Fitting a helical minibinder to a polymerase beta nucleotidyltransferase domain

This site asks a binder to cover exposed aromatic and aliphatic side chains while accommodating the acidic and basic groups beside them. The target is a polymerase beta nucleotidyltransferase domain-containing protein from Chloroflexota, possibly just one domain of it. All structures and outcomes here come from structure prediction, and no binding has been measured.

Target sequence: MVEAEIAEYKRHWRERAAREAARRRELASKARAEAKRAAQMLVHRFGASHVYLFGSLAYGDWFHGWSDVDLAVEGIAPECFFKAWAAASAYSDVQIELVNLDEVGEQMRKLILKYGELLCDAGTD

Starting binder, 64 residues: GVLEQIADLTDFIQKQIAFIAELERIQEAGDYDPDYVEYKLMNERRALAQLNRKLAKLEAKAAQ

Predicted complex (target, then binder):
């Protein structure tokens, strides 16, 4: 392969990689906006006291077209939880995984409360 | 197509597995905040489980 042909191939590969990274960032940005809207709805309609983002979207590095949005909630009455999950899913083009912090294991609850990203709480407009 | 989607998702899963292995080595070494490393592992293991479920659905679709 001549040197010029190798250089052109490498440039095409780098340009494609850059476009894919930009696409992933755009997907993450849209997913974050959807997550914020879902969090606000969970607070206002279902009485959530706090909604946290965790999982791959919180990192940004690994968010991909295959990725879910992981939200954790406090303060939703247990009998309303699955109705709340369905409503949040209706807000989003990405798959929502909703976790009830009031019912998870102690270690998971501790870690999400310590490191999770608070998106919305009962005092937020 | 479905076969291309399977190849793409499989590649992403392999990268996820490698990252989890790296986090496990960091955890074993004990040089880092154990709660924070556990939080990252929890997130990555959840993501891997979600991806494996999606791959299984794609593989079932391809078998039809």
């Amino acid at each position: 392969m001549v040197e010029a042909e190798i250089a052109e191939y490498k440039r095409h590969w780098r340009e494609r990689a850059a476009r894919e990274a930009a696409r992933r960032r755009e997907l993450a940005s849209k997913a974050r906006a959807e997550a914020k809207r879902a969090a606000q709805m969970l607070v206002h309609r279902f009485g959530a006291s706090h909604v946290y983002l965790f999982g791959s979207l919180a990192y940004g590095d690994w968010f991909h077209g295959w990725s879910d949005v992981d939200l954790a909630v406090e303060g939703i009455a247990p009998e309303c939880f699955f109705k709340a999950w369905a409503a949040a899913s209706a807000y989003s083009d990405v798959q929502i995984e909703l976790v009830n912090l009031d019912e998870v294991g102690e270690q998971m609850r501790k870690l999400i409360l310590k490191y999770g990203e608070l998106l919305c709480d009962a005092g937020t407009d | 197509g479905v076969l291309e989607q399977i190849a793409d998702l499989t590649d992403f899963i392999q990268k996820q597995i490698a990252f989890i292995a790296e986090l496990e080595r960091i955890q074993e070494a004990g040089d880092y905040d154990p709660d924070y490393v556990e939080y990252k592992l929890m997130n990555e293991r959840r993501a891997l489980a979600q991806l494996n479920r999606k791959l299984a659905k794609l593989e079932a679709k391809a078998a039809q």

The binder's first helix lies against target Trp62, His64 and Trp66. Its second runs from target Tyr115 past Phe54 to Asp68 and Asp70. Each step makes two replacements in the reference, the best design so far, so their individual effects are generally unknown.

Step 1 changes tyrosine 36 to aspartate and glutamine 50 to phenylalanine, and is predicted to be neutral. Binder Asp36 keeps the hydrogen bond to target Tyr115, which involves the backbone and so need not depend on a ring. Binder Phe50 gives up a hydrogen bond to target Asp70 and rests against Ser67, Asp68 and Gln95, while binder Lys54 loses its polar links. The new packing may offset these losses. The reference stays.

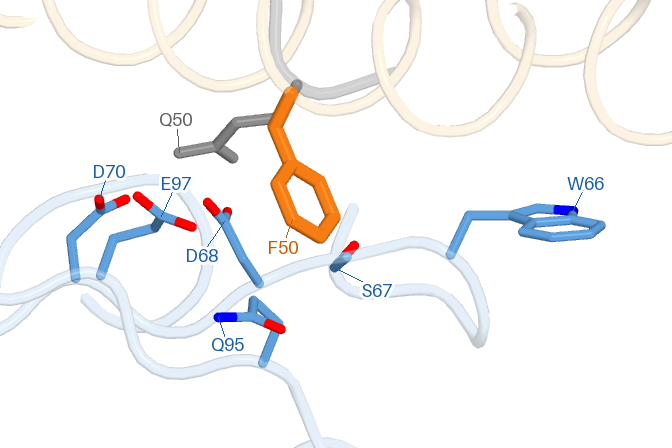
Glutamine 50 to phenylalanine near target Ser67, Asp68, Asp70 and Gln95, with the old side chain gray, the new one orange and target residues blue. Dashes in these pictures mark polar contacts in a single prediction; the text follows the consensus of the predictions, so the two can differ.

Step 2 takes tyrosine 39 to isoleucine and methionine 42 to leucine. Predicted affinity is lower. Both original side chains lie against target Phe54, and neither replacement does. Binder Leu42 also leaves target Met108 and only grazes Leu111. Shorter, branched side chains probably cannot fill this hydrophobic patch, and the pair is dropped.

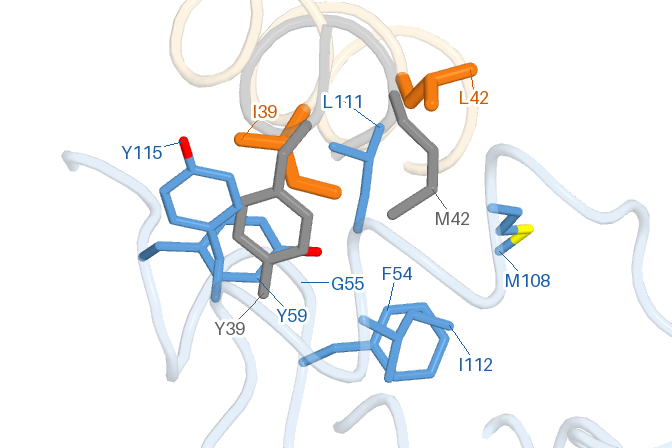
Tyrosine 39 to isoleucine and methionine 42 to leucine, with target Phe54, Met108, Leu111 and Tyr115.

With glutamine 5 to tryptophan and asparagine 43 to phenylalanine, step 3 is expected to be a much weaker binder. Binder Trp5 still meets target Trp66, but Phe43 cannot make asparagine's hydrogen bond to the target's Gly55 backbone. Binder Tyr39 and Met42 both come off target Phe54, suggesting that the ring props the helix away from the surface.

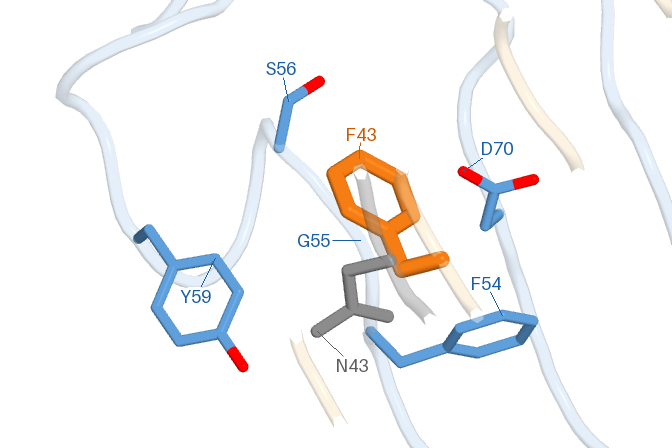
Asparagine 43 to phenylalanine beside target Phe54, Gly55, Ser56 and Tyr59.

Step 4, aspartate 8 to threonine and lysine 54 to aspartate, is predicted to be strongly deleterious. Binder Thr8 loses the hydrogen bond to target Trp66. Binder Asp54 loses both a hydrogen bond to that residue's backbone and the salt bridge to target Asp68, which its negative charge may now repel.

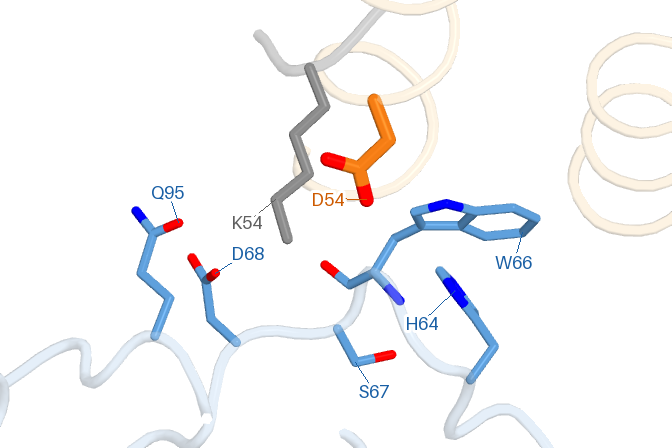
Lysine 54 to aspartate near target Trp66 and Asp68.

In step 5, aspartate 35 to tyrosine and lysine 40 to glutamate give a far poorer predicted binder. Binder Glu40 gains a hydrogen bond to target Tyr59. Binder Tyr35 stays against target Tyr115 but forfeits salt bridges to Lys110 and Lys114, which likely matter more than the new bond.

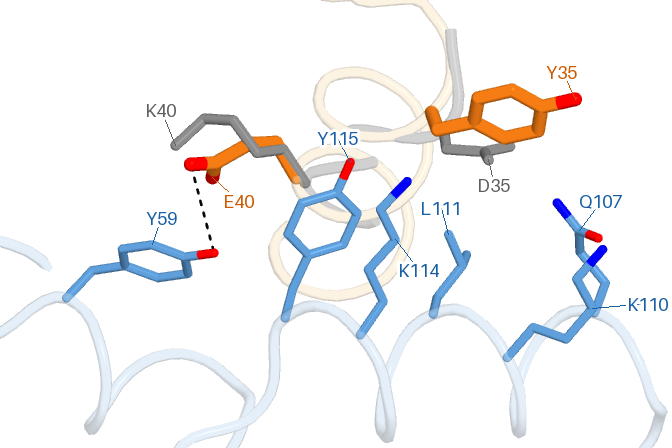
Aspartate 35 to tyrosine and lysine 40 to glutamate, with target Tyr59, Lys110, Lys114 and Tyr115.

Step 6 changes glutamine 16 to methionine and aspartate 35 to tryptophan, which is expected to reduce affinity. The binder adopts a different pose, with Met16 against target Tyr59 and Trp35 making no lasting contact. Again an aromatic residue displaces the acid that pairs with the target's two lysines. The starting design remains the reference.

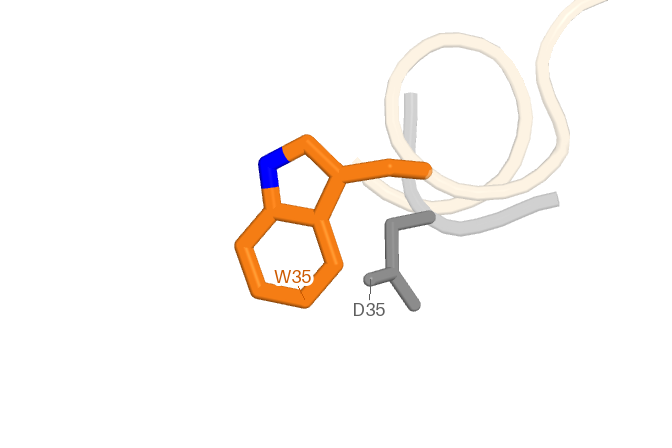
Aspartate 35 to tryptophan, with the old binder overlaid on the new pose and no target residue near enough to draw.

For step 7, glutamine 50 to tyrosine and lysine 54 to tyrosine, predicted affinity is much lower. The binder cannot be placed reliably, so there are no new contacts to interpret. The original residues bond to target Asp70 and Asp68, and two large rings may suit this acidic patch poorly, even though step 1 tolerates one at binder position 50.

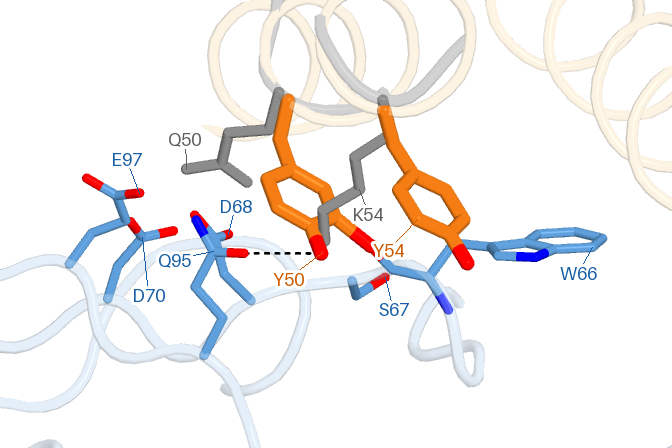
Glutamine 50 and lysine 54, each to tyrosine, with target Trp66, Asp68 and Asp70.

Step 8 takes lysine 15 to alanine and phenylalanine 19 to tyrosine, and is predicted to be beneficial. Little changes locally: binder position 15 still just brushes target Trp62, and the ring at 19 still lies against it. Binder Phe12 gains contact with target Trp66, so the first helix may settle differently, but the contacts do not clearly explain the gain. This design becomes the reference.

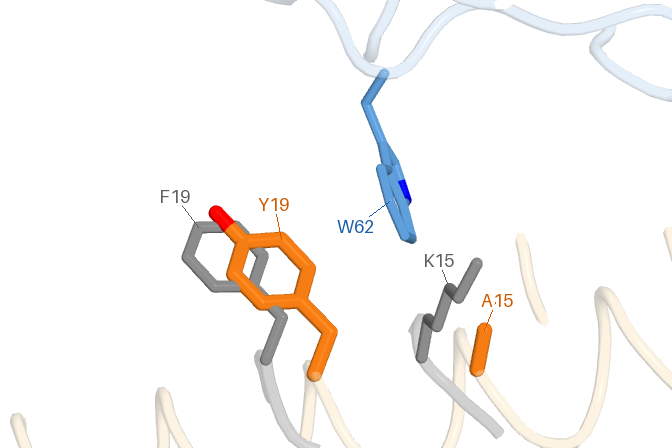
Lysine 15 to alanine and phenylalanine 19 to tyrosine beside target Trp62.

Glutamine 16 to tyrosine and tyrosine 39 to glutamate, in step 9, are expected to reduce affinity sharply. No dependable pose emerges. In the reference, binder Tyr39 sits among target Phe54, Tyr59, Leu111 and Tyr115, where burying a carboxylate would plausibly be costly.

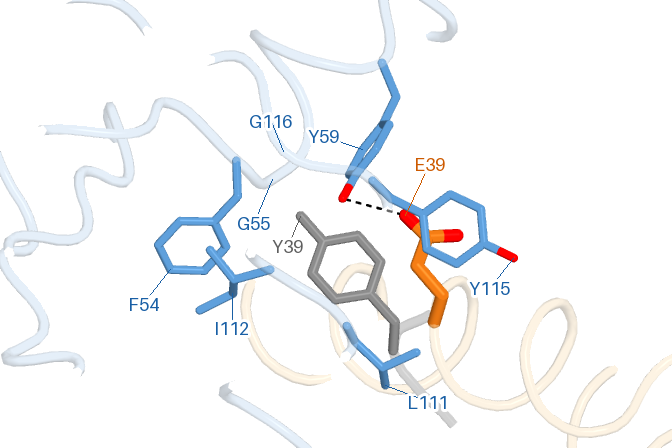
Tyrosine 39 to glutamate among target Phe54, Tyr59, Leu111 and Tyr115.

Step 10, aspartate 33 to phenylalanine and tyrosine 36 to isoleucine, yields a much poorer predicted binder. Both hydrogen bonds to target Tyr115 disappear, although binder Ile36 still touches it, and binder Tyr39 leaves target Phe54. Since aspartate is tolerated at binder position 36, the likelier trouble is losing Asp33 or isoleucine's branching disturbing the backbone.

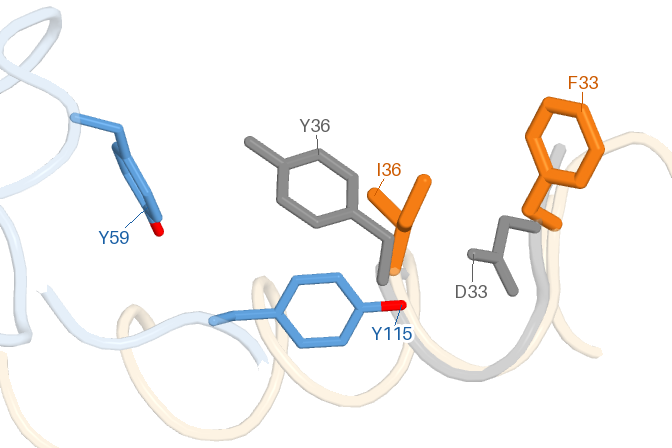
Aspartate 33 to phenylalanine and tyrosine 36 to isoleucine near target Tyr59 and Tyr115.

Step 11 changes phenylalanine 12 to tyrosine and glutamine 16 to histidine. Predicted affinity is higher. Binder Tyr12 keeps its ring against target His64 and Trp66 and adds a hydrogen bond to Glu20. Where glutamine hardly reaches target Trp62, binder His16 rests against it and hydrogen bonds to His64. Binder Asp8 also gains a salt bridge to target Arg16. Both rings seem to combine packing with a well-placed polar group, and both are carried into the new reference.

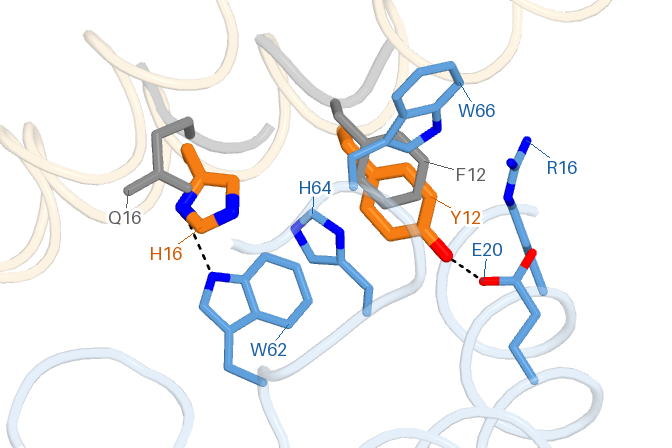
Phenylalanine 12 to tyrosine and glutamine 16 to histidine, with target Arg16, Glu20, Trp62, His64 and Trp66.

Step 12, leucine 9 to phenylalanine and glutamine 50 to asparagine, is expected to be a weaker binder. Binder Phe9 remains on target Trp66, but binder Leu58 loses it, perhaps through crowding. The shorter binder Asn50 hydrogen bonds to target Asp68 instead of Asp70.

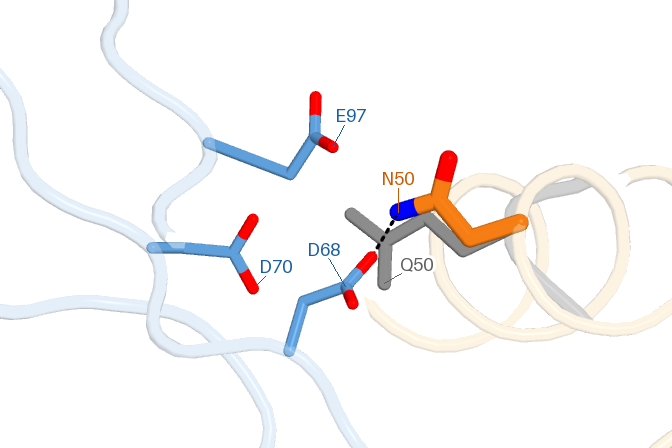
Glutamine 50 to asparagine beside target Asp68, Asp70 and Glu97.

In step 13, leucine 9 to phenylalanine with alanine 15 to proline is predicted to be deleterious. Binder Phe9 again touches target Trp66, while Pro15 has no stable contact. Binder Asp8 and Asp11 lose their salt bridges to target Arg16, and Asp8 its bond to Trp66. Proline may distort the helix, though phenylalanine 9, shared with step 12, could also contribute.

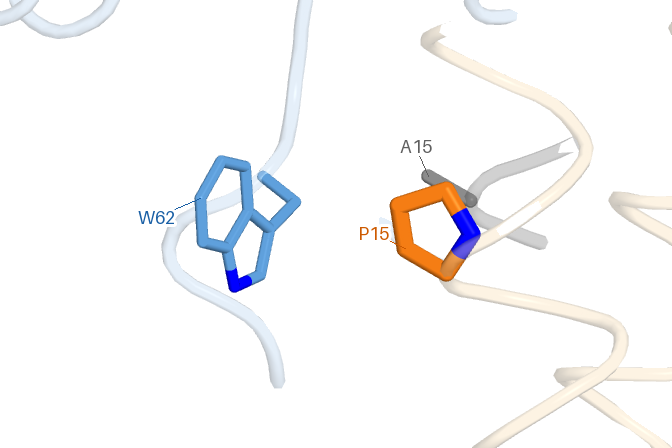
Alanine 15 to proline near target Trp62.

Lysine 40 to histidine and methionine 42 to glycine make step 14 a poorer predicted binder. Binder His40 sits more closely against target Tyr59, but Gly42 abandons target Phe54, Met108 and Ile112, and binder Asn43 loses its bond to target Gly55. As with leucine, the patch seems to miss methionine's reach.

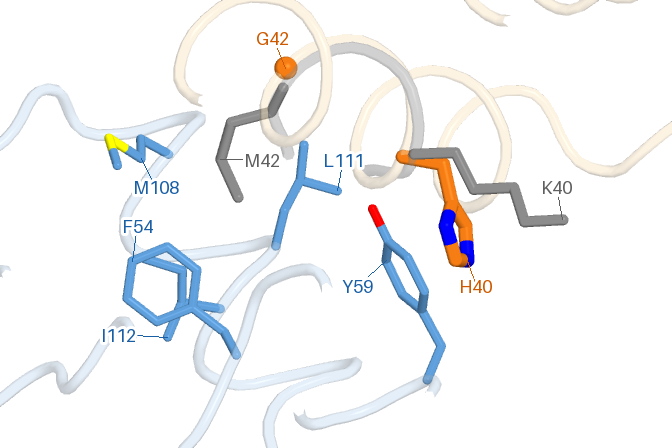
Lysine 40 to histidine and methionine 42 to glycine, with target Phe54, Tyr59, Met108 and Ile112.

Step 15 takes glutamate 44 to tryptophan and lysine 54 to tyrosine, and predicted affinity is far lower. Binder Trp44 exchanges a hydrogen bond to target Tyr59 for contact with Trp62. Binder Tyr54 bonds to target Gln95 but gives up lysine's links to Trp66 and Asp68. Binder Arg53 gains salt bridges to target Asp68 and Glu97, apparently too little to compensate as the first helix loses bonds to target Trp66 and Glu20.

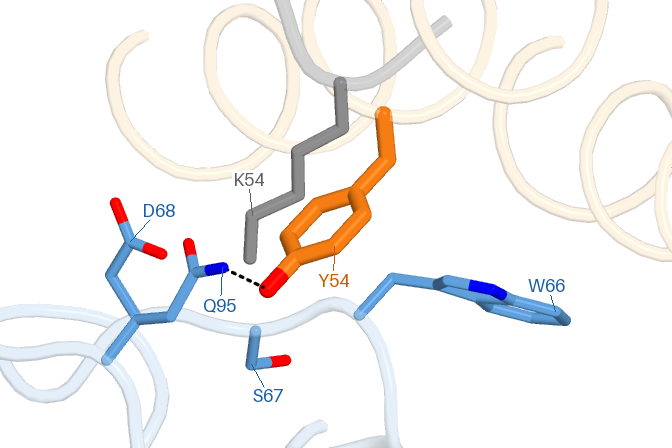
Lysine 54 to tyrosine beside target Trp66, Asp68 and Gln95.

Step 16, histidine 16 to tryptophan and glutamate 44 to phenylalanine, is expected to reduce affinity. Both new rings contact target Trp62, but the hydrogen bonds to target His64 and Tyr59 are gone. Extra aromatic surface seems a poor trade for them.

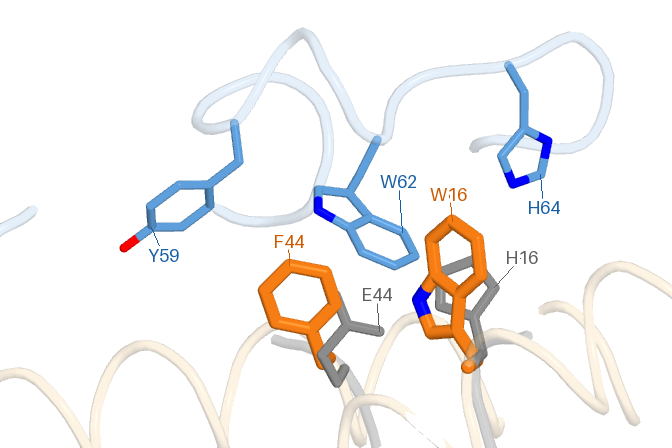
Histidine 16 to tryptophan and glutamate 44 to phenylalanine, with target Tyr59, Trp62 and His64.

The best design is therefore that of step 11, carrying Tyr12, Ala15, His16 and Tyr19. Its interface is confidently modelled, and its predicted affinity is far higher than the starting design's.

Final binder: GVLEQIADLTDYIQAHIAYIAELERIQEAGDYDPDYVEYKLMNERRALAQLNRKLAKLEAKAAQ

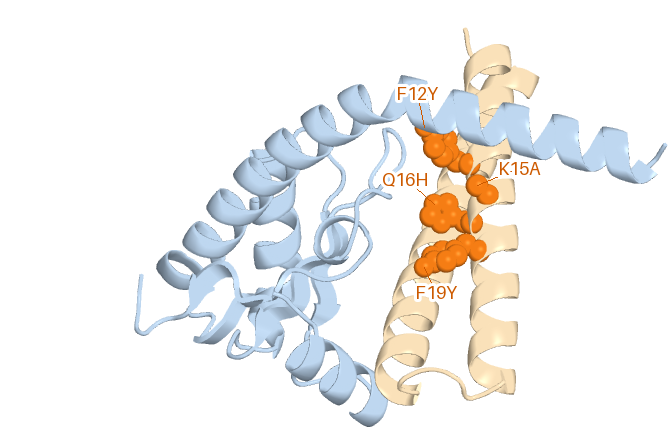
The final complex, with the target pale blue, the binder pale orange and side chains that differ from the start as orange spheres.

On the binder's first helix, the predictions favor polar rings, Tyr12 and His16, against target Trp62, His64 and Trp66, with binder Asp8 and Asp11 facing target Arg16. On the second, they favor binder Tyr39 and Met42 over the target's Phe54 patch, and Asn43 and Glu44 bonding to target Gly55 and Tyr59. Binder Asp33 and Asp35 suit target Tyr115 and its neighboring lysines. Binder Lys54 suits target Asp68: every design replacing it fares much worse, although step 1 loses its bonds at no net cost.

Binder positions 36 and 50 allow some variation. Otherwise, the predictions argue against shortening the hydrophobic anchors, putting proline in the first helix, or swapping well-paired polar residues for bulky aromatics.